This site on a bacterial heme-binding protein mixes exposed leucine and isoleucine side chains with charged groups, hydroxyls and a glycine-containing loop. A binder has to cover the greasy parts while finding partners for the polar groups it shields from water.

Target sequence: MTEQKPLTRPAAKLTHAGALVALAAAVARAEEMGVPQNISIVDDGGNLLAFVRMDGAKLLSRETSLSKAISAASHRQPTSRLDPALELKLAIASGGRLTNLEGGFPIIIDGVCVGGIGVGSGKGSEDVDVAKAALAALGAQI

Starting binder, 63 residues with three helices: VDWDKLTLDQAIGVVAELASNPELKEYVMDLVKYFIKQIPNFDNASDKEKVEVLRKAYEIATQ

All structures and binding outcomes here are computed, and none has been measured. Each mutant is made from the baseline, the best design so far. Target residues are marked as such; all others are the binder's.

## Mutant 1

Problem: On helix 2, K33 hydrogen-bonds to target S67 and touches target G96, while Y34 has no steady contact. Is it correct that K33Y with Y34H outperforms the starting design in predicted binding?

Solution: Correct, and both replacements are kept. Y33 lies against target T64, A91 and G96 and hydrogen-bonds to target E87. H34 reaches target L60, and I36 gains target A91. Broader coverage probably helps, though neither replacement can be credited alone.

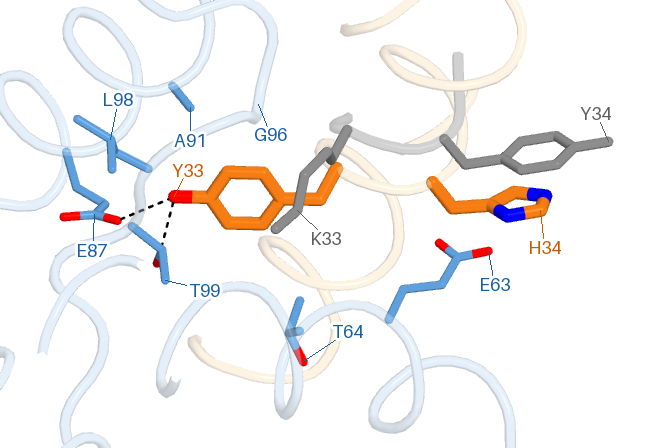
K33Y and Y34H near target T64, E87 and A91, with old side chains gray, new ones orange and target residues blue. These views use one predicted model apiece and draw its polar contacts as dashes; the description keeps to bonds found in a majority of the models.

## Mutant 2

Problem: V32 on helix 2 touches target L88, and K50 on helix 3 touches target I92. Is V32L with K50M expected to enhance or reduce affinity?

Solution: It is expected to reduce it greatly. Both positions keep their partners, but the Y33 bond to target E87 and the D43 salt bridge to target R97 disappear. K25 trades the target L82 backbone for target E87. The larger leucine may shift the helix.

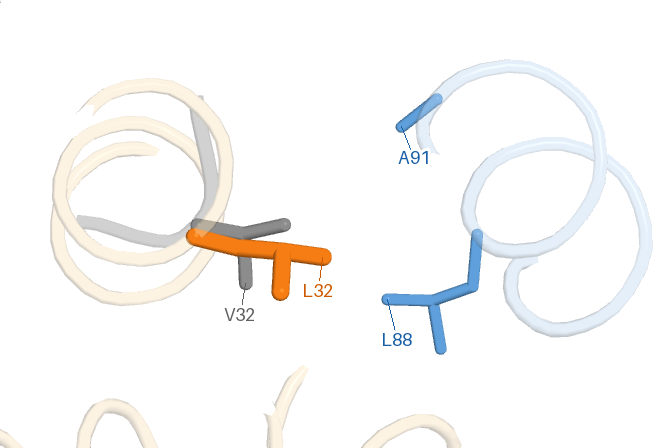
V32L beside target L88 and A91.

## Mutant 3

Problem: M29 on helix 2 sits against target E87, L88 and L101, and loop residue D43 pairs with target R97. Is M29S with D43W predicted to bind worse than the baseline?

Solution: Yes, far worse. S29 retains only target L101, and W43 finds no steady partner. Serine is probably too short to fill methionine's space, although tryptophan may share the blame.

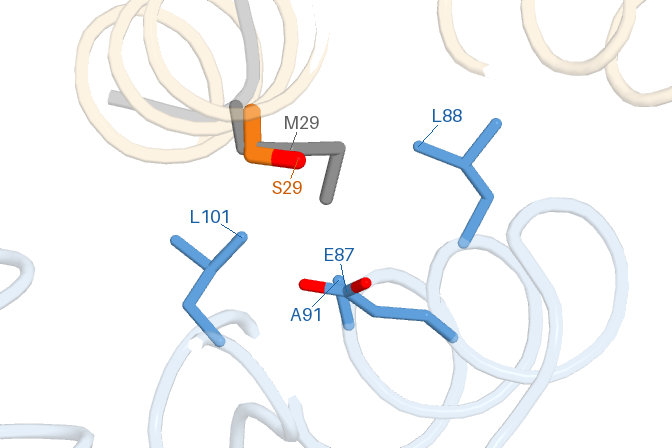
M29S near target E87, L88 and L101.

## Mutant 4

Problem: On helix 2, K25 hydrogen-bonds to the target L82 backbone, and K37 grazes target E63 and S67. True or false: K25S with K37R would boost predicted affinity.

Solution: True, and this becomes the baseline. S25 hydrogen-bonds to target R81. R37 forms a salt bridge with target E63 and hydrogen bonds with target S67 and the target G96 backbone. Arginine's broad tip can serve several partners, and these gains may outweigh the lost links from E23 to target K123 and Y33 to target E87.

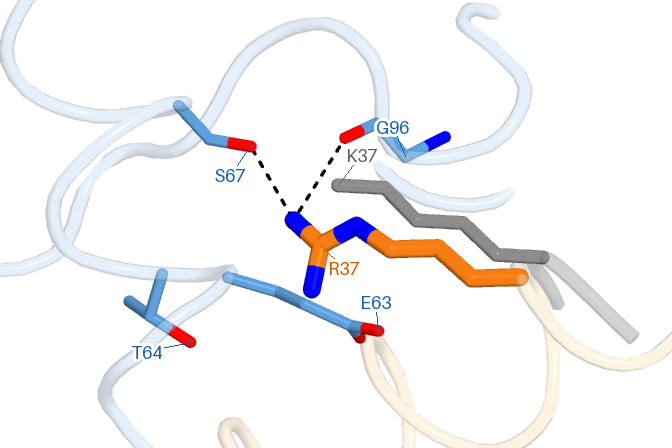
K37R among target E63, S67 and G96.

## Mutant 5

Problem: I12 on helix 1 contacts target A85, L88, K89 and I92. L31 on helix 2 touches target L60, and L54 on helix 3 touches target I92. Where does the I12V, L31V, L54E mutant land relative to the baseline?

Solution: Far below it in predicted binding. No reliable bound arrangement emerges, so contacts cannot explain the result. Shrinking two nonpolar residues and charging a third plausibly disrupts the interface or the fold.

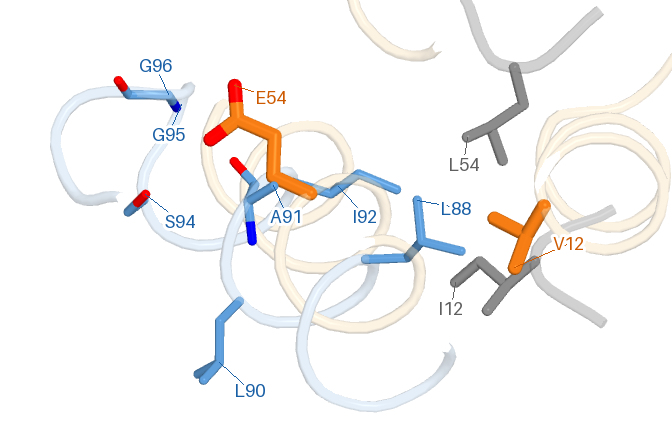
I12V and L54E laid onto the earlier design's pose, near target L88 and I92.

## Mutant 6

Problem: L31 touches target L60, and I36, further along helix 2, touches target A91, I92 and G95. Does L31F with I36H leave predicted binding better or worse?

Solution: Much worse. F31 still meets target L60, but H36 loses target A91, L54 leaves target I92, and the D43 salt bridge breaks. Polar histidine may fit this nonpolar patch poorly, though phenylalanine's bulk could also matter.

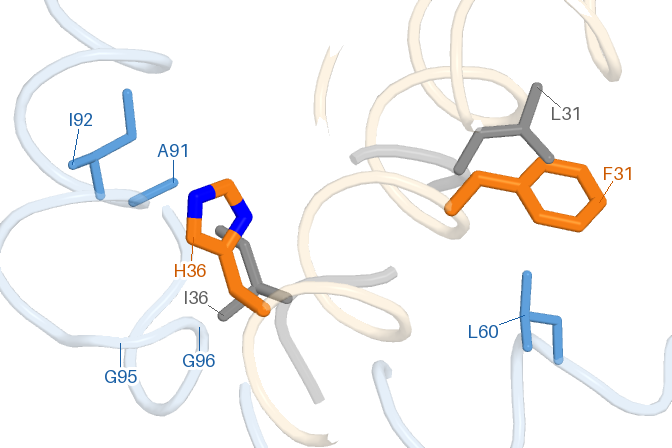
I36H and L31F with target L60, A91, I92 and G95.

## Mutant 7

Problem: S25 hydrogen-bonds to target R81, and L31 rests on target L60. Is it correct that S25W with L31K outperforms the baseline?

Solution: No, it is predicted to underperform. W25 spreads over target R81, P84 and L88 and hydrogen-bonds to target E87, while K31 hardly reaches target L60. Losing the leucine contact or serine's bond may cost more than tryptophan adds.

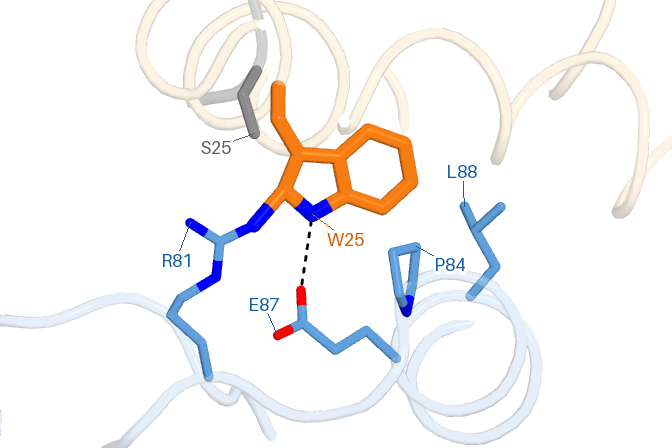
S25W near target R81, P84, E87 and L88.

## Mutant 8

Problem: In the baseline, Y33 contacts target A91, G96 and L101 and hydrogen-bonds to target T99. H34 touches target L60, and D43 pairs with target R97. Should Y33F, H34Y and D43E together enhance or reduce affinity?

Solution: They are expected to reduce it. Y34 and E43 preserve the old contacts, but F33 loses target L101 and, lacking a hydroxyl, the bond to target T99. That makes Y33F a likely but unproven cause.

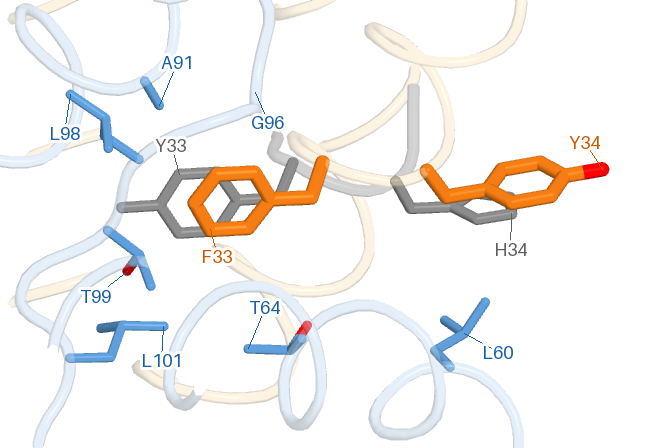
Y33F and H34Y with target L60, A91, T99 and L101.

## Mutant 9

Problem: A19 on helix 1 grazes target P84, and D43 pairs with target R97. Is A19S with D43Q worse at binding than the baseline?

Solution: No, the predictions are comparable, and the baseline stays. S19 only brushes target R81 and P84, and Q43 skims the target loop around R97 without a salt bridge. That bridge appears dispensable here, perhaps because water competes for its charges.

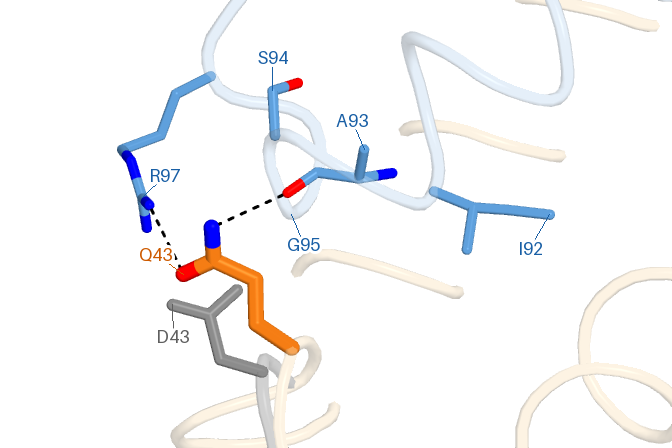
D43Q beside target A93, S94, G95 and R97.

## Mutant 10

Problem: L31 touches target L60, and loop residue F42 covers target I92 and G95. True or false: L31I with F42H would boost affinity.

Solution: False; predicted affinity falls. H42 hydrogen-bonds to the backbone of target I92, A93 and G95, but I31 scarcely meets target L60, I36 loses target A91, and the D43 bridge goes. New hydrogen bonds must displace water and may not repay the lost nonpolar contact.

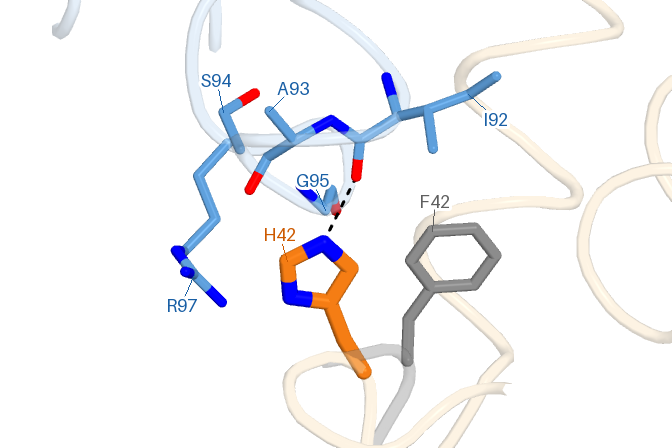
F42H beside target I92, A93 and G95.

## Mutant 11

Problem: On helix 2, E26 makes only glancing contacts, including target R81 and L101. M29 touches target E87, L88 and L101, while D30 touches target L60 and hydrogen-bonds to target T64. Where does the E26D, M29F, D30E mutant land?

Solution: Far above the baseline in predicted binding, so all three replacements carry forward. D26 forms a salt bridge with target R81 and touches target L101. F29 keeps methionine's partners, and E30 contacts target L60, S61, T64 and L101 with the hydrogen bond intact. The acids' new lengths and a rigid ring plausibly fit more closely, but their shares cannot be separated.

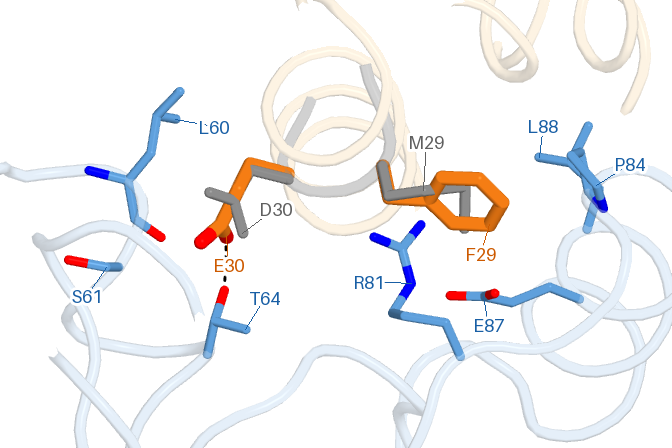
M29F and D30E with target L60, T64, E87 and L88.

## Mutant 12

Problem: E30 hydrogen-bonds to target T64, L31 touches target L60, and L54 touches target I92. Do E30K, L31M and L54K leave predicted binding better or worse?

Solution: Far worse, and the binder cannot be placed reliably enough to read its contacts. Reversing the charge at position 30 and putting a charge beside target I92 are both plausible causes.

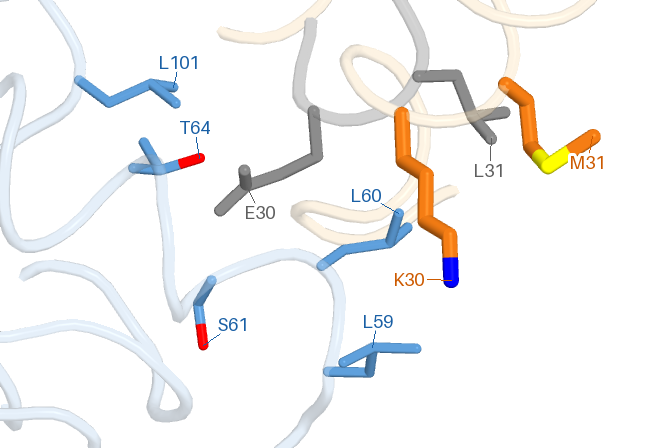
E30K and L31M laid onto the earlier design's pose, near target L60, T64 and L101.

## Mutant 13

Problem: I12 contacts target A85, L88, K89 and I92, and D43 pairs with target R97. Is it correct that I12V with D43Y outperforms the baseline?

Solution: No, it is predicted to underperform badly. V12, one carbon smaller, loses target I92, and Y43 merely grazes target A93. D26 also leaves target L101, and Y27 leaves target L60, suggesting that the pair alters how the whole binder sits.

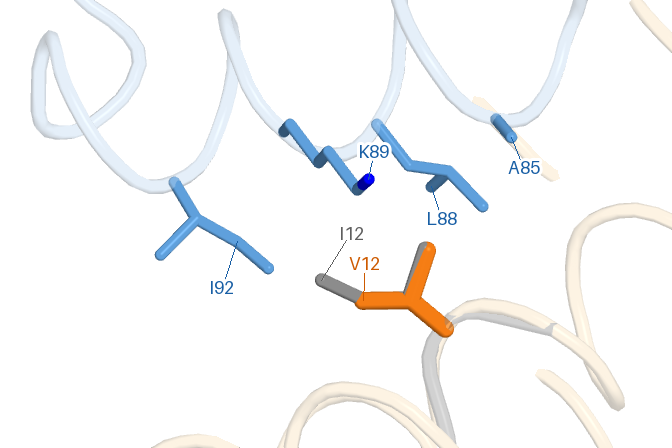
I12V among target A85, L88, K89 and I92.

## Mutant 14

Problem: Y33 hydrogen-bonds to target T99, while R37 touches target E63 and hydrogen-bonds to target S67. Is Y33F with R37K expected to enhance or reduce affinity?

Solution: It is expected to reduce it. F33 makes broad contact and K37 touches target E63 and G96, but both hydrogen bonds vanish, as does that from E30 to target T64. These conservative replacements seem to weaken a shared polar network.

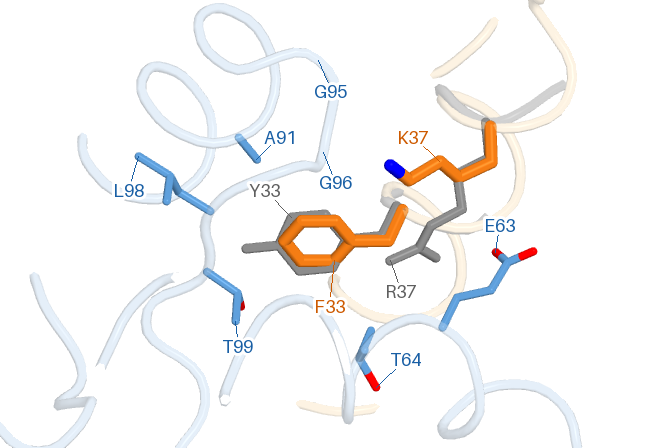
Y33F and R37K near target E63, T64, G96 and T99.

## Mutant 15

Problem: E30 contacts target L60, S61, T64 and L101, H34 touches target L60, and K50 touches target I92. Is the E30I, H34L, K50L mutant predicted to bind worse than the baseline?

Solution: Yes, by a wide margin. Both leucines keep the old partners, but I30 retains only target L60, and F29 loses target L101. Isoleucine's inability to hydrogen-bond to target T64 probably contributes.

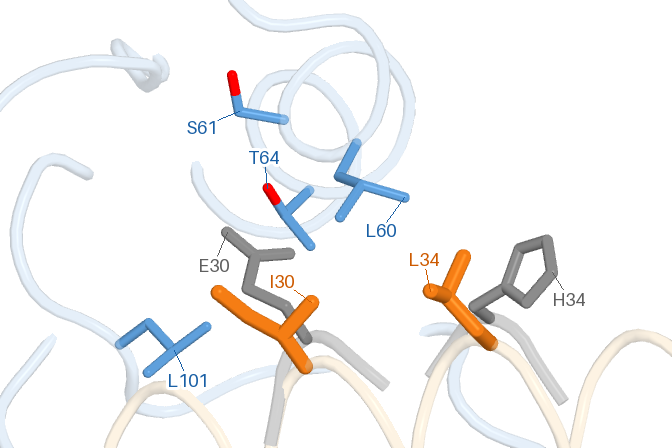
E30I and H34L with target L60, S61, T64 and L101.

## Mutant 16

Problem: R37 engages target E63 and S67, and D43 pairs with target R97. True or false: R37P with D43L would boost affinity.

Solution: False; predicted affinity drops steeply. P37 hardly reaches target E63, L43 rests on target S94 and G95, and E30 loses its bond to target T64. Proline removes arginine's polar tip and probably distorts helix 2 as well.

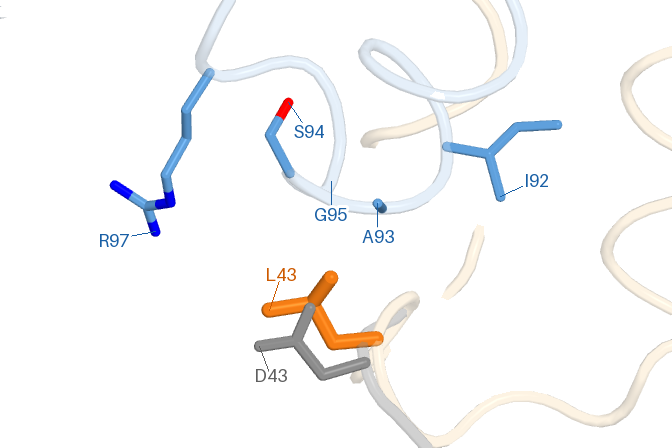
D43L beside target S94, G95 and R97.

## Mutant 17

Problem: H34 touches target L60, D43 pairs with target R97, and K50 touches target I92. Where does the H34M, D43L, K50I mutant land?

Solution: Far below the baseline in predicted binding. M34 and I50 keep their partners, but L43 has no steady contact, E30 loses its bond to target T64, and R37 slips off target E63. The added greasy residues may disturb the polar contacts, though the cause is unclear.

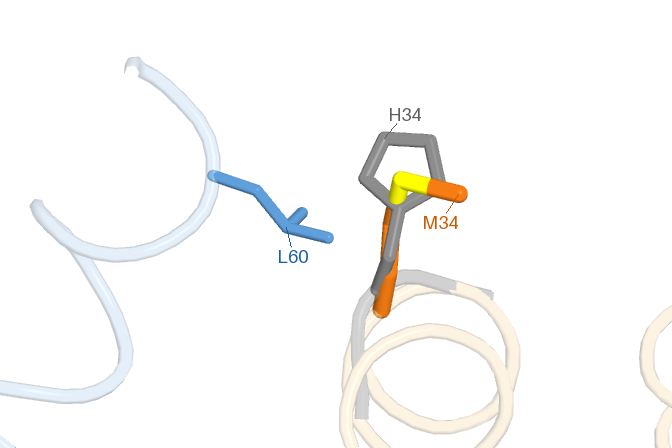
H34M beside target L60.

## What the target wants

The best design is mutant 11, carrying K25S, E26D, M29F, D30E, K33Y, Y34H and K37R. It is predicted to bind far better than the start, with a confidently modelled interface.

Final sequence: VDWDKLTLDQAIGVVAELASNPELSDYVFELVYHFIRQIPNFDNASDKEKVEVLRKAYEIATQ

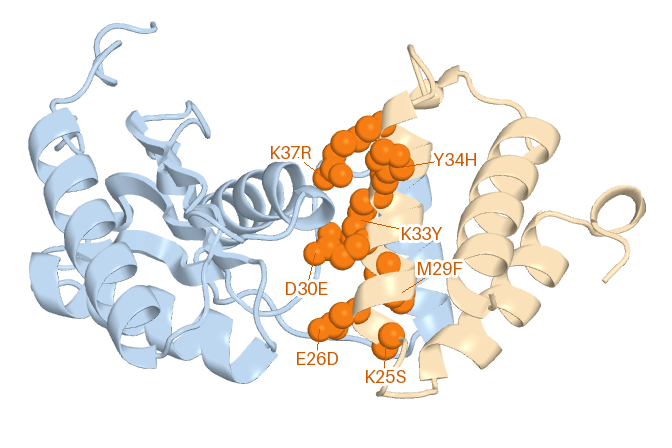
The final complex, with the target pale blue, the binder pale orange and side chains that differ from the start as orange spheres.

Because every mutant combines replacements, preferences at single positions are inferences. The predictions favor nonpolar cover for the target stretch from P84 to G96, supplied by I12, V15, A16, F29, V32, I36, F42 and L54, with K50 also against target I92. Y27, L31 and H34 cover target L60.

Along helix 2, they favor polar groups of suitable reach: serine at 25 and aspartate at 26 for target R81, glutamate at 30 for target T64, tyrosine at 33 for target T99, and arginine at 37 for target E63 and S67. Position 43 appears to tolerate glutamine without its salt bridge.

The predictions argue against shrinking I12 or position 29, enlarging V32, replacing L31, charging position 54, or putting histidine at 36 or 42. Extra grease is no sure remedy, since every mutant with a hydrophobic replacement at 43 or 50 fares much worse. They also favor keeping proline out of position 37 and preserving the hydrogen-bonding tips of E30, Y33 and R37.